Researcher: The target is a bacterial M23 family metallopeptidase: MQGKVVTAFRAPDNGKPNDGIDIEVPAGTSVKAAEGGTVIYAGGGLAEFGNTVLIRHDNGLVTVYGHADALKVERNQRVNKGDVIATAGKSGKTSTPKVHFEVRKNSVPVDPSKYLQ

The starting antibody Fv, numbered sequentially along each chain, is: VH: EVQLLESGGGLVQPGGSLRLSCAASGFTFSEYEMSWVRQAPGKGLELVSDIFTKTRGGATYYSDSVKDRFTISRDDSKNTLYLQMNSLRAEDTAVYYCTVEDKEDTHYWGQGTLVTVSS VL: DIQLTQSPSSLSASVGDRVTITCRASQSISVKGISFLHWYQQKPGKAPKLLIYRGSNLQSGVPSRFSGSGSGTDFTLTISSLQPEDFATYYCQHYWKYPYTFGGGTKVEIK

Predicted complex (target, then binder):
């Protein structure tokens, strides 16, 4: 997944530090899993981030993929690195098409840039 | 309306076998993961097994207490979930519930079928 | 494996009482405000019924006197004004990763 980072890690986002990064991409762009893992959430229940995928990985890592248009996976699905899990969109609280991407280690946000390929 | 109806329970001797069935209706069966959960008399709840959809490869999970003795399966054409239980032990005595979880994490449970393993 | 510890294991209460039941996980089962924990009610001889999903969401058809709260490792089920039909056993369950486990249960009895 390629695009311009428009909100950096820890930059102000709605008055709070960004727990991840926001990457501007055309709507419909494929969103790919950053690492292999198990989908633990795929749904639209997060108001700020809209349609969201959460993937649990080894060693306490969880990745978050927000603002999707369509979700291509469901809970308990196994994915490999690079598998398409969603399409980028504007769901939730964003005015432009983008992907909100977080990496959490033991529930704590960490700089996602090390996990982008 | 979602309905799950278990059958096939009964009294069986240790080492014996039973096959449980769960007839499902009120939802598109082939699109949902299904589970068996059991409860020994007077005790708490235990996940026995899960089966994923065939479009996701039909993967299964078994608790360690039943692994290699129980087999979960599904027949999407009949909207039916199965549990083949072999080499039954006294500790397998329980009410067995069929469950389904939709994509919004909502759970539906059947009424259960009693399996008693006793000499 | 993730252990769920419910407390109390039992309690006696009167109709109209506020009842609080806790569930503590041995590690965090929440991320991004989503808690991978359900609450069930079970009456004798009946299947469990889902009350609260994802830690705080009220299942359709469940009275609003039931609520769930908490995040991370500590979760609470609250009954704001106990009714006669609420005397039952309550279970928490996590589904963060296999094995999915249940708490030991909390029996709520009439005083």

Modeller: All structures and outcomes here are computed predictions, untested by experiment.

Researcher: What does light Ser30→Asp do?

Modeller: Predicted binding is about unchanged, so the starting design stays. In CDR-L1, serine grazes target Ser107, while aspartate makes a backbone hydrogen bond to it. Light Lys32 loses its salt bridge to target Asp19, perhaps offsetting that gain.

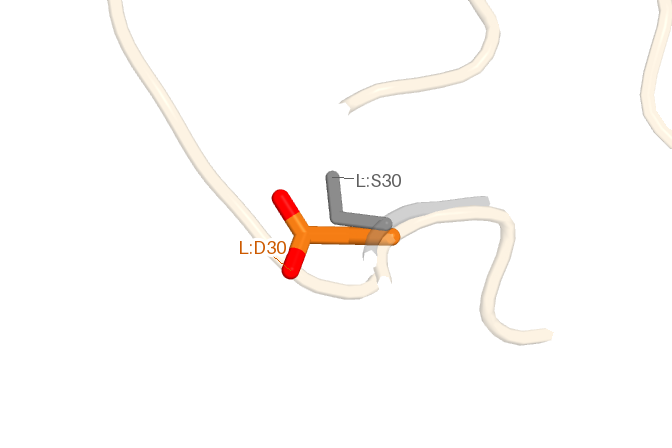
Light Ser30→Asp, with the old side chain gray and the new orange; target residues, blue in close-ups, are too distant to appear here. Dashes in these pictures mark polar contacts in a single prediction; the description keeps to bonds found in a majority of the models.

Researcher: And heavy Thr55→Lys + light Trp96→Phe?

Modeller: The pair is predicted to boost binding and becomes the running best. Neither side chain at heavy 55, in CDR-H2, steadily touches the target. In CDR-L3, the smaller ring keeps the backbone hydrogen bond to target Arg56 and contact with target Val62, but stops packing against target Ile40 and Arg56. Target Arg75 gains a salt bridge to heavy Asp105 and loses hydrogen bonds to light Tyr95 and Tyr100. Neither swap can be credited alone.

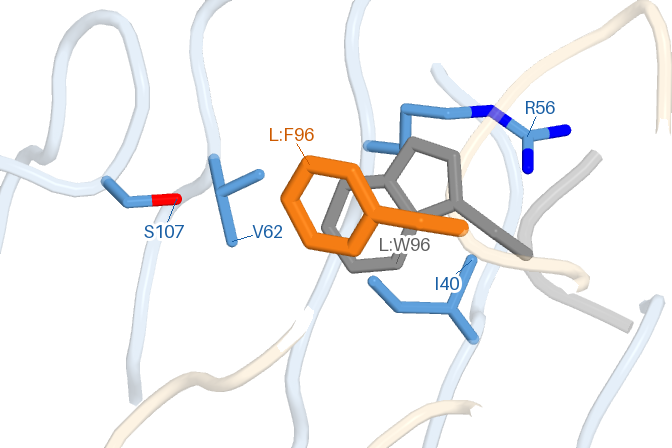
Light Trp96→Phe with target Ile40, Arg56, Val62 and Ser107.

Researcher: How does light Phe36→Met fare?

Modeller: It scores below the running best. This CDR-L1 ring lies against target Ile40, Tyr41 and Leu54, whereas methionine retains only the isoleucine. A broad aromatic face probably covers this hydrophobic strand surface better than a flexible chain.

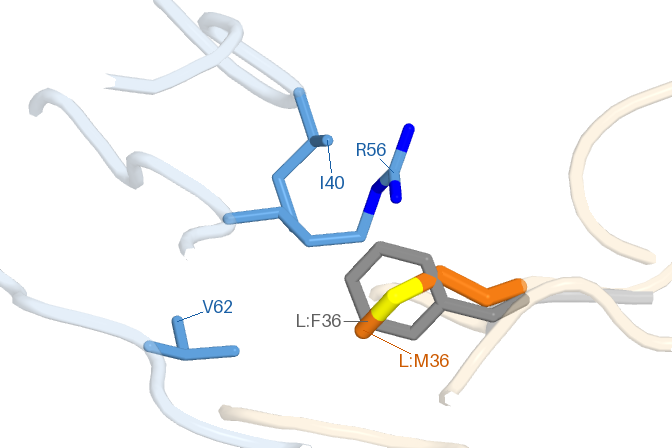
Light Phe36→Met, the old binder overlaid on the new pose, with target Ile40, Arg56 and Val62.

Researcher: What about heavy Lys103→His?

Modeller: That is predicted to weaken binding greatly. The CDR-H3 lysine's salt bridge to target Glu74 becomes a hydrogen bond, and light Phe96 loses its backbone bond to target Arg56. Histidine, shorter and mostly neutral, is probably a poorer partner for the carboxylate.

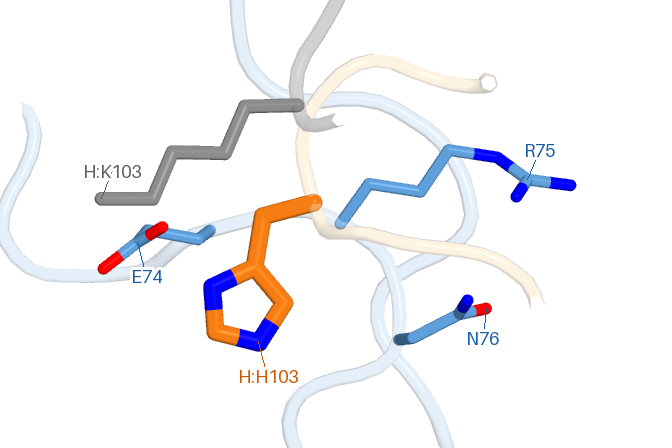
Heavy Lys103→His with target Glu74, Arg75 and Asn76.

Researcher: And heavy Arg56→Pro?

Modeller: It is predicted to diminish binding. The CDR-H2 arginine pairs with target Glu74 and rests against target Asn76 and Gln77. Proline instead meets target Arg78 and Asn80, suggesting that its rigid ring shifts how the loop sits.

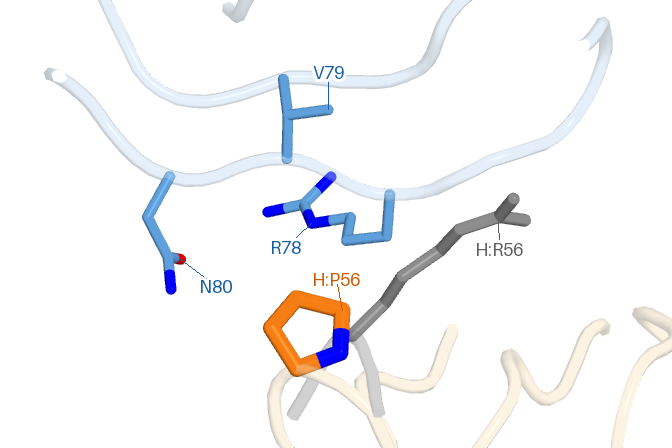
Heavy Arg56→Pro, the old binder overlaid on the new pose, with target Arg78, Val79 and Asn80.

Researcher: What happens with heavy Glu33→Ala?

Modeller: This step scores below the running best. The CDR-H1 glutamate touches target Asn76, which alanine seems too short to reach. Light-chain contacts with target Ser107 and Arg104 also disappear, though others form.

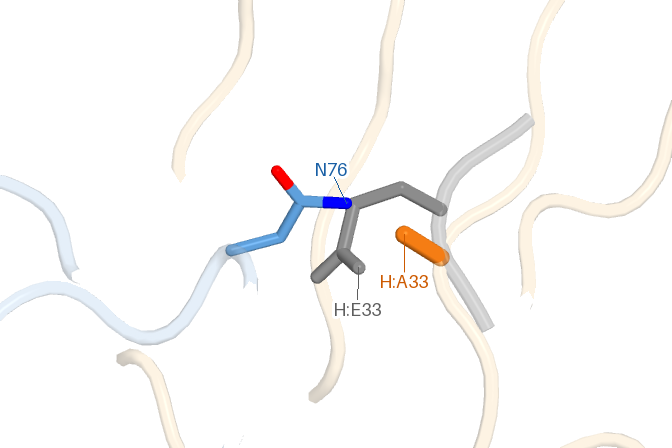
Heavy Glu33→Ala with target Asn76.

Researcher: And heavy Glu33→Gln?

Modeller: It too is predicted to weaken binding. Glutamine keeps the contact with target Asn76 and adds a hydrogen bond, so local contacts don't explain the drop. As with alanine, light Val31 loses touch with target Arg104.

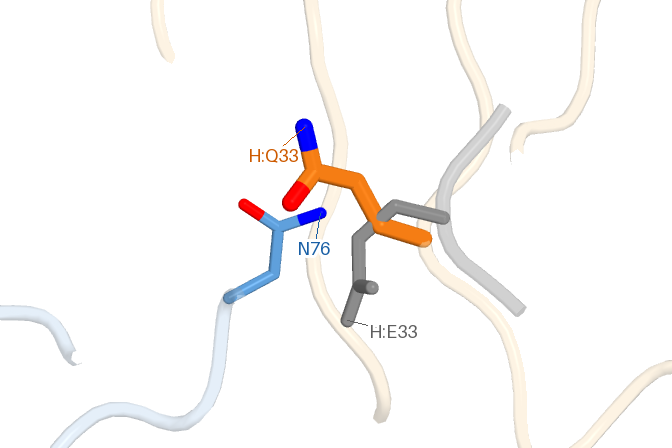
Heavy Glu33→Gln with target Asn76.

Researcher: What does light Ile34→Thr do?

Modeller: It scores far below the running best. The CDR-L1 isoleucine nestles against target Tyr41 and Leu46. Smaller, polar threonine plausibly suits that greasy patch poorly, but the complex cannot be placed reliably, leaving its contacts unknown.

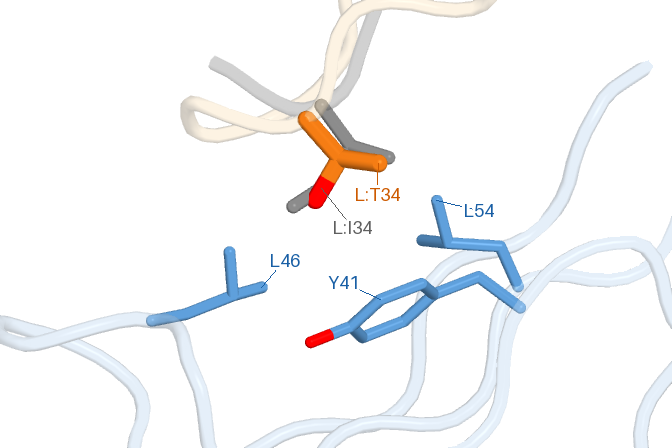
Light Ile34→Thr with target Tyr41, Leu46 and Leu54.

Researcher: How about light Ser28→Asp + light Tyr95→His?

Modeller: Together they are predicted to diminish binding sharply. In CDR-L1, aspartate keeps the backbone hydrogen bond to target Ser107 and adds packing. In CDR-L3, tyrosine lies against target Arg75, whereas histidine only brushes target Arg56. Neighbouring light Phe96 loses its hold on target Arg56 and Val62. The losses point toward CDR-L3, though this step doesn't separate the swaps.

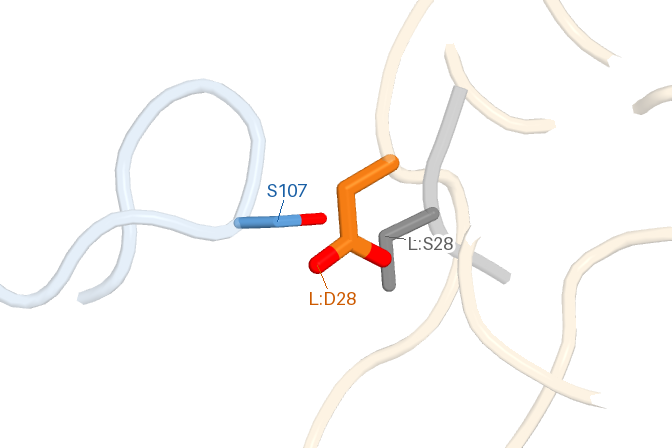
Light Ser28→Asp with target Ser107.

Researcher: And light Lys32→Ala?

Modeller: Binding is predicted to weaken greatly. This CDR-L1 lysine lies against target Phe49 and Val64 and forms salt bridges with target Asp19 and Glu102, despite the nearby positive charge of target Arg104. Alanine keeps only the hydrophobic contacts, so lost charge, lost bulk or both could be responsible.

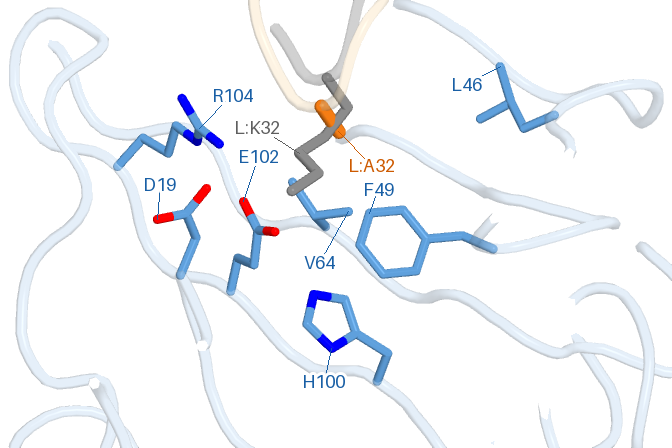
Light Lys32→Ala with target residues including Asp19, Phe49, Val64, Glu102 and Arg104.

Researcher: What about light Tyr95→Ile?

Modeller: It scores above the running best and is carried forward. Isoleucine stays against target Arg75 and adds a backbone hydrogen bond to it, while light Ile34 reaches target Leu54 and light Lys97 reaches target Arg56. The branched side chain may seat the light chain better, outweighing the lost salt bridges from heavy Glu101 and Asp105 to target Arg75.

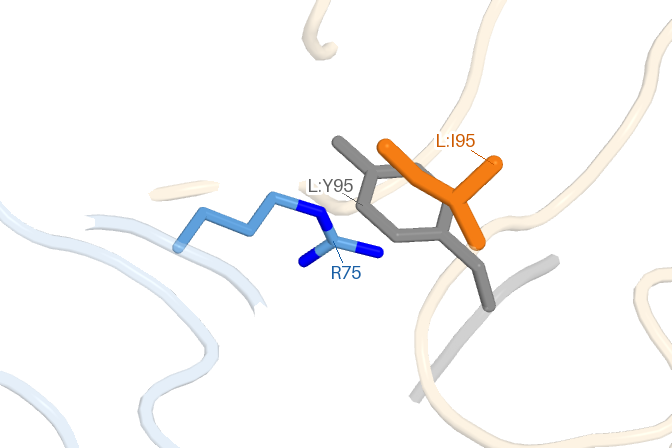
Light Tyr95→Ile with target Arg75.

Researcher: And heavy Arg56→Leu?

Modeller: This swap is predicted to strengthen binding and joins the running best. Leucine gives up the salt bridge to target Glu74 and a hydrogen bond to the backbone of target Arg75, yet still covers target Glu74, Asn76 and Gln77. Heavy Glu33 gains a hydrogen bond to that asparagine. Fit against this stretch seems to matter more than charge.

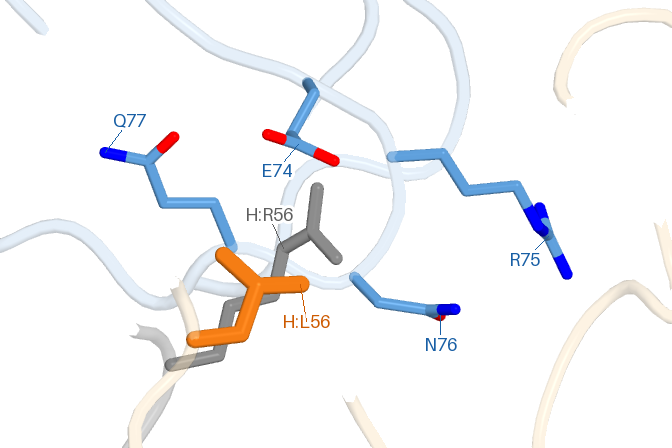
Heavy Arg56→Leu with target Glu74, Arg75, Asn76 and Gln77.

Researcher: How does heavy Leu56→Phe + light Arg54→Pro fare?

Modeller: The pair scores below the running best. The antibody docks differently: heavy 56 leaves its patch for target Phe9 and Asp111, and light 54, in CDR-L2, moves from target Tyr41 to target Ser107. Either the bulky ring or the stiff proline could be the cause.

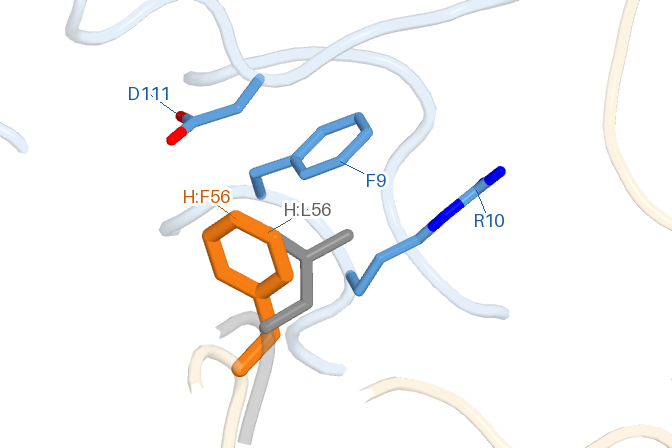
Heavy Leu56→Phe, the old binder overlaid on the new pose, with target Phe9, Arg10 and Asp111.

Researcher: And light Ser28→Asp + light Ser30→Asp?

Modeller: Predicted binding holds roughly level, and neither is kept. Light 28 trades a hydrogen bond to target Ser107 for packing, and light 30 loses its glancing contact there. This tolerance suggests histidine was the main problem in the earlier pair containing light Asp28.

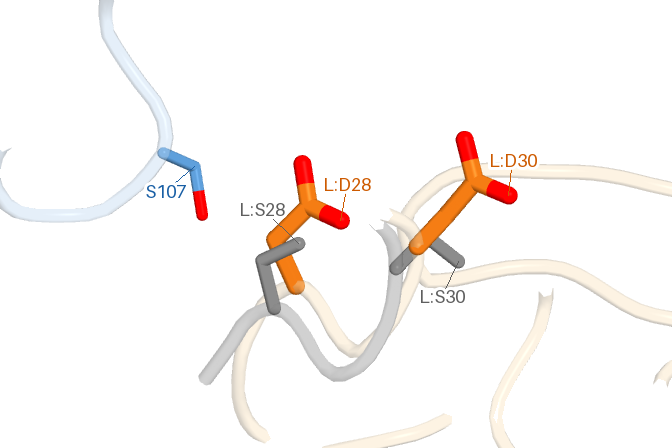
Light Ser28→Asp + light Ser30→Asp with target Ser107.

Researcher: What does light Tyr100→Phe do?

Modeller: It is predicted to diminish binding severely. Without its hydroxyl, this CDR-L3 ring loses the hydrogen bond to target Arg75 and merely skims target Arg56. Light Ile95 also loses its backbone bond to target Arg75. Heavy Glu101 and Asp105 regain their salt bridges, apparently a poor substitute.

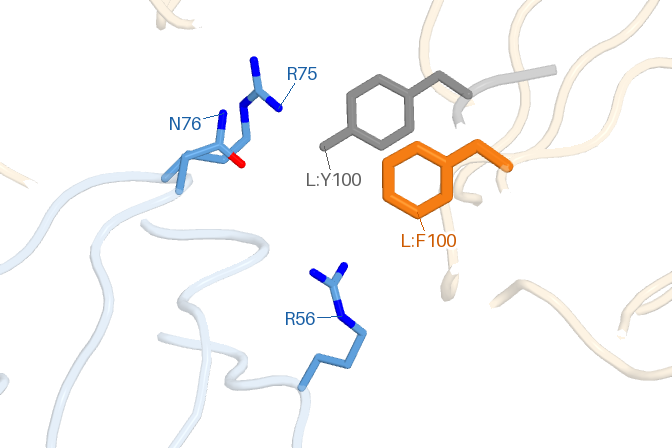
Light Tyr100→Phe with target Arg56, Arg75 and Asn76.

Researcher: What about heavy Asp105→Ser + light Lys32→Leu?

Modeller: They score about even with the running best, which stays. Heavy 105, in CDR-H3, has no stable target contact either way. Leucine loses lysine's salt bridges but touches target Leu46, Phe49 and Val64 and removes the charge beside target Arg104. Given alanine's result, hydrophobic bulk may compensate for charge, though the second swap leaves this uncertain.

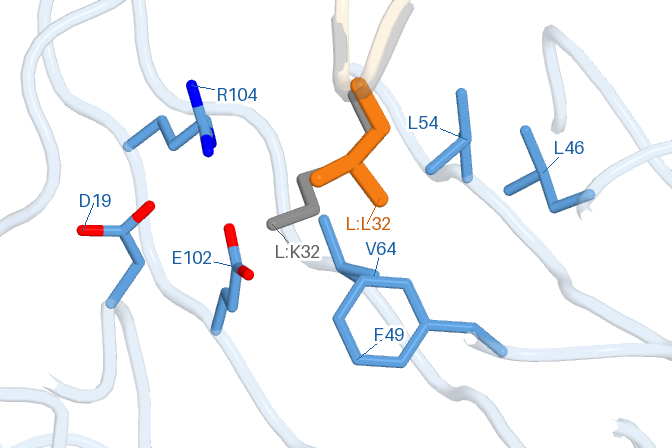
Light Lys32→Leu with target residues including Asp19, Leu46, Phe49, Val64 and Glu102.

Researcher: And heavy Glu33→Ala on this running best?

Modeller: Predicted binding hardly moves, and glutamate stays. The hydrogen bond to target Asn76 goes, while heavy Lys55 gains contact with target Glu74, possibly compensating. The same swap scored lower earlier, so its cost appears to depend on the surrounding design.

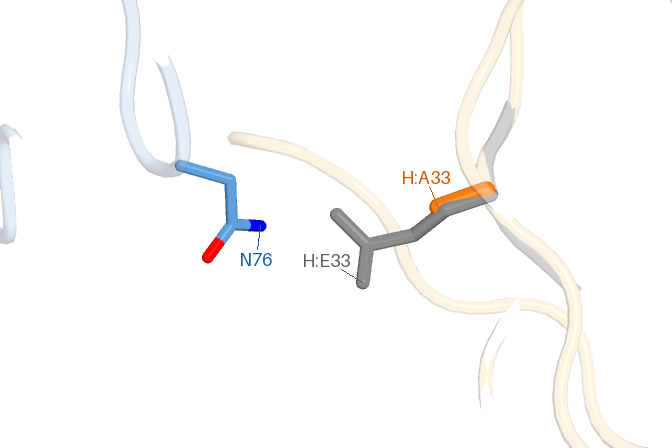
Heavy Glu33→Ala with target Asn76.

Researcher: Which design is best overall?

Modeller: The one with heavy Thr55→Lys + heavy Arg56→Leu + light Tyr95→Ile + light Trp96→Phe. It scores far above the start, with a confidently predicted interface: VH: EVQLLESGGGLVQPGGSLRLSCAASGFTFSEYEMSWVRQAPGKGLELVSDIFTKKLGGATYYSDSVKDRFTISRDDSKNTLYLQMNSLRAEDTAVYYCTVEDKEDTHYWGQGTLVTVSS VL: DIQLTQSPSSLSASVGDRVTITCRASQSISVKGISFLHWYQQKPGKAPKLLIYRGSNLQSGVPSRFSGSGSGTDFTLTISSLQPEDFATYYCQHIFKYPYTFGGGTKVEIK

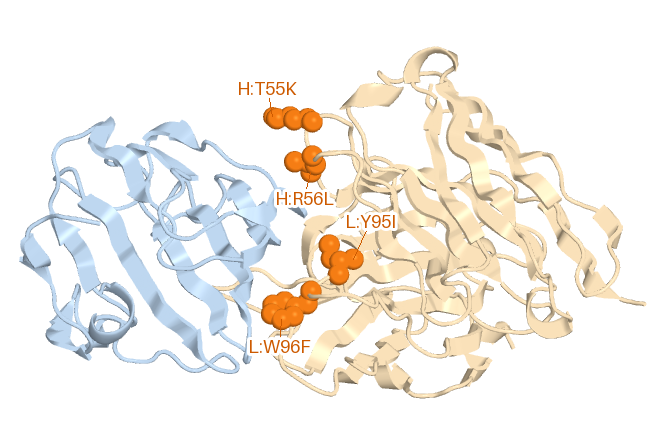
The final complex, with the target pale blue, the binder pale orange and side chains that differ from the start as orange spheres.

Researcher: What does this target want from a binder?

Modeller: The predictions favor hydrophobic cover over target Ile40, Tyr41, Leu46 and Leu54, supplied by light Ile34 and aromatic light Phe36. Light 32 needs a substantial side chain against target Phe49 and Val64: lysine, which also pairs with nearby acids, or apparently leucine. At target Arg75, they favor light Ile95 with its backbone hydrogen bond and the hydroxyl of light Tyr100.

Along target Glu74 to Gln77, they favor leucine at heavy 56. They also strongly prefer lysine to histidine at heavy 103, although heavy Lys55 supplies the salt bridge to target Glu74 in the final model.

The swaps to avoid are alanine at light 32, threonine at light 34, methionine at light 36, phenylalanine at light 100, proline at heavy 56 and probably histidine at light 95. Glutamate is the safer choice at heavy 33, while light 28 and 30 accept aspartate without predicted gain.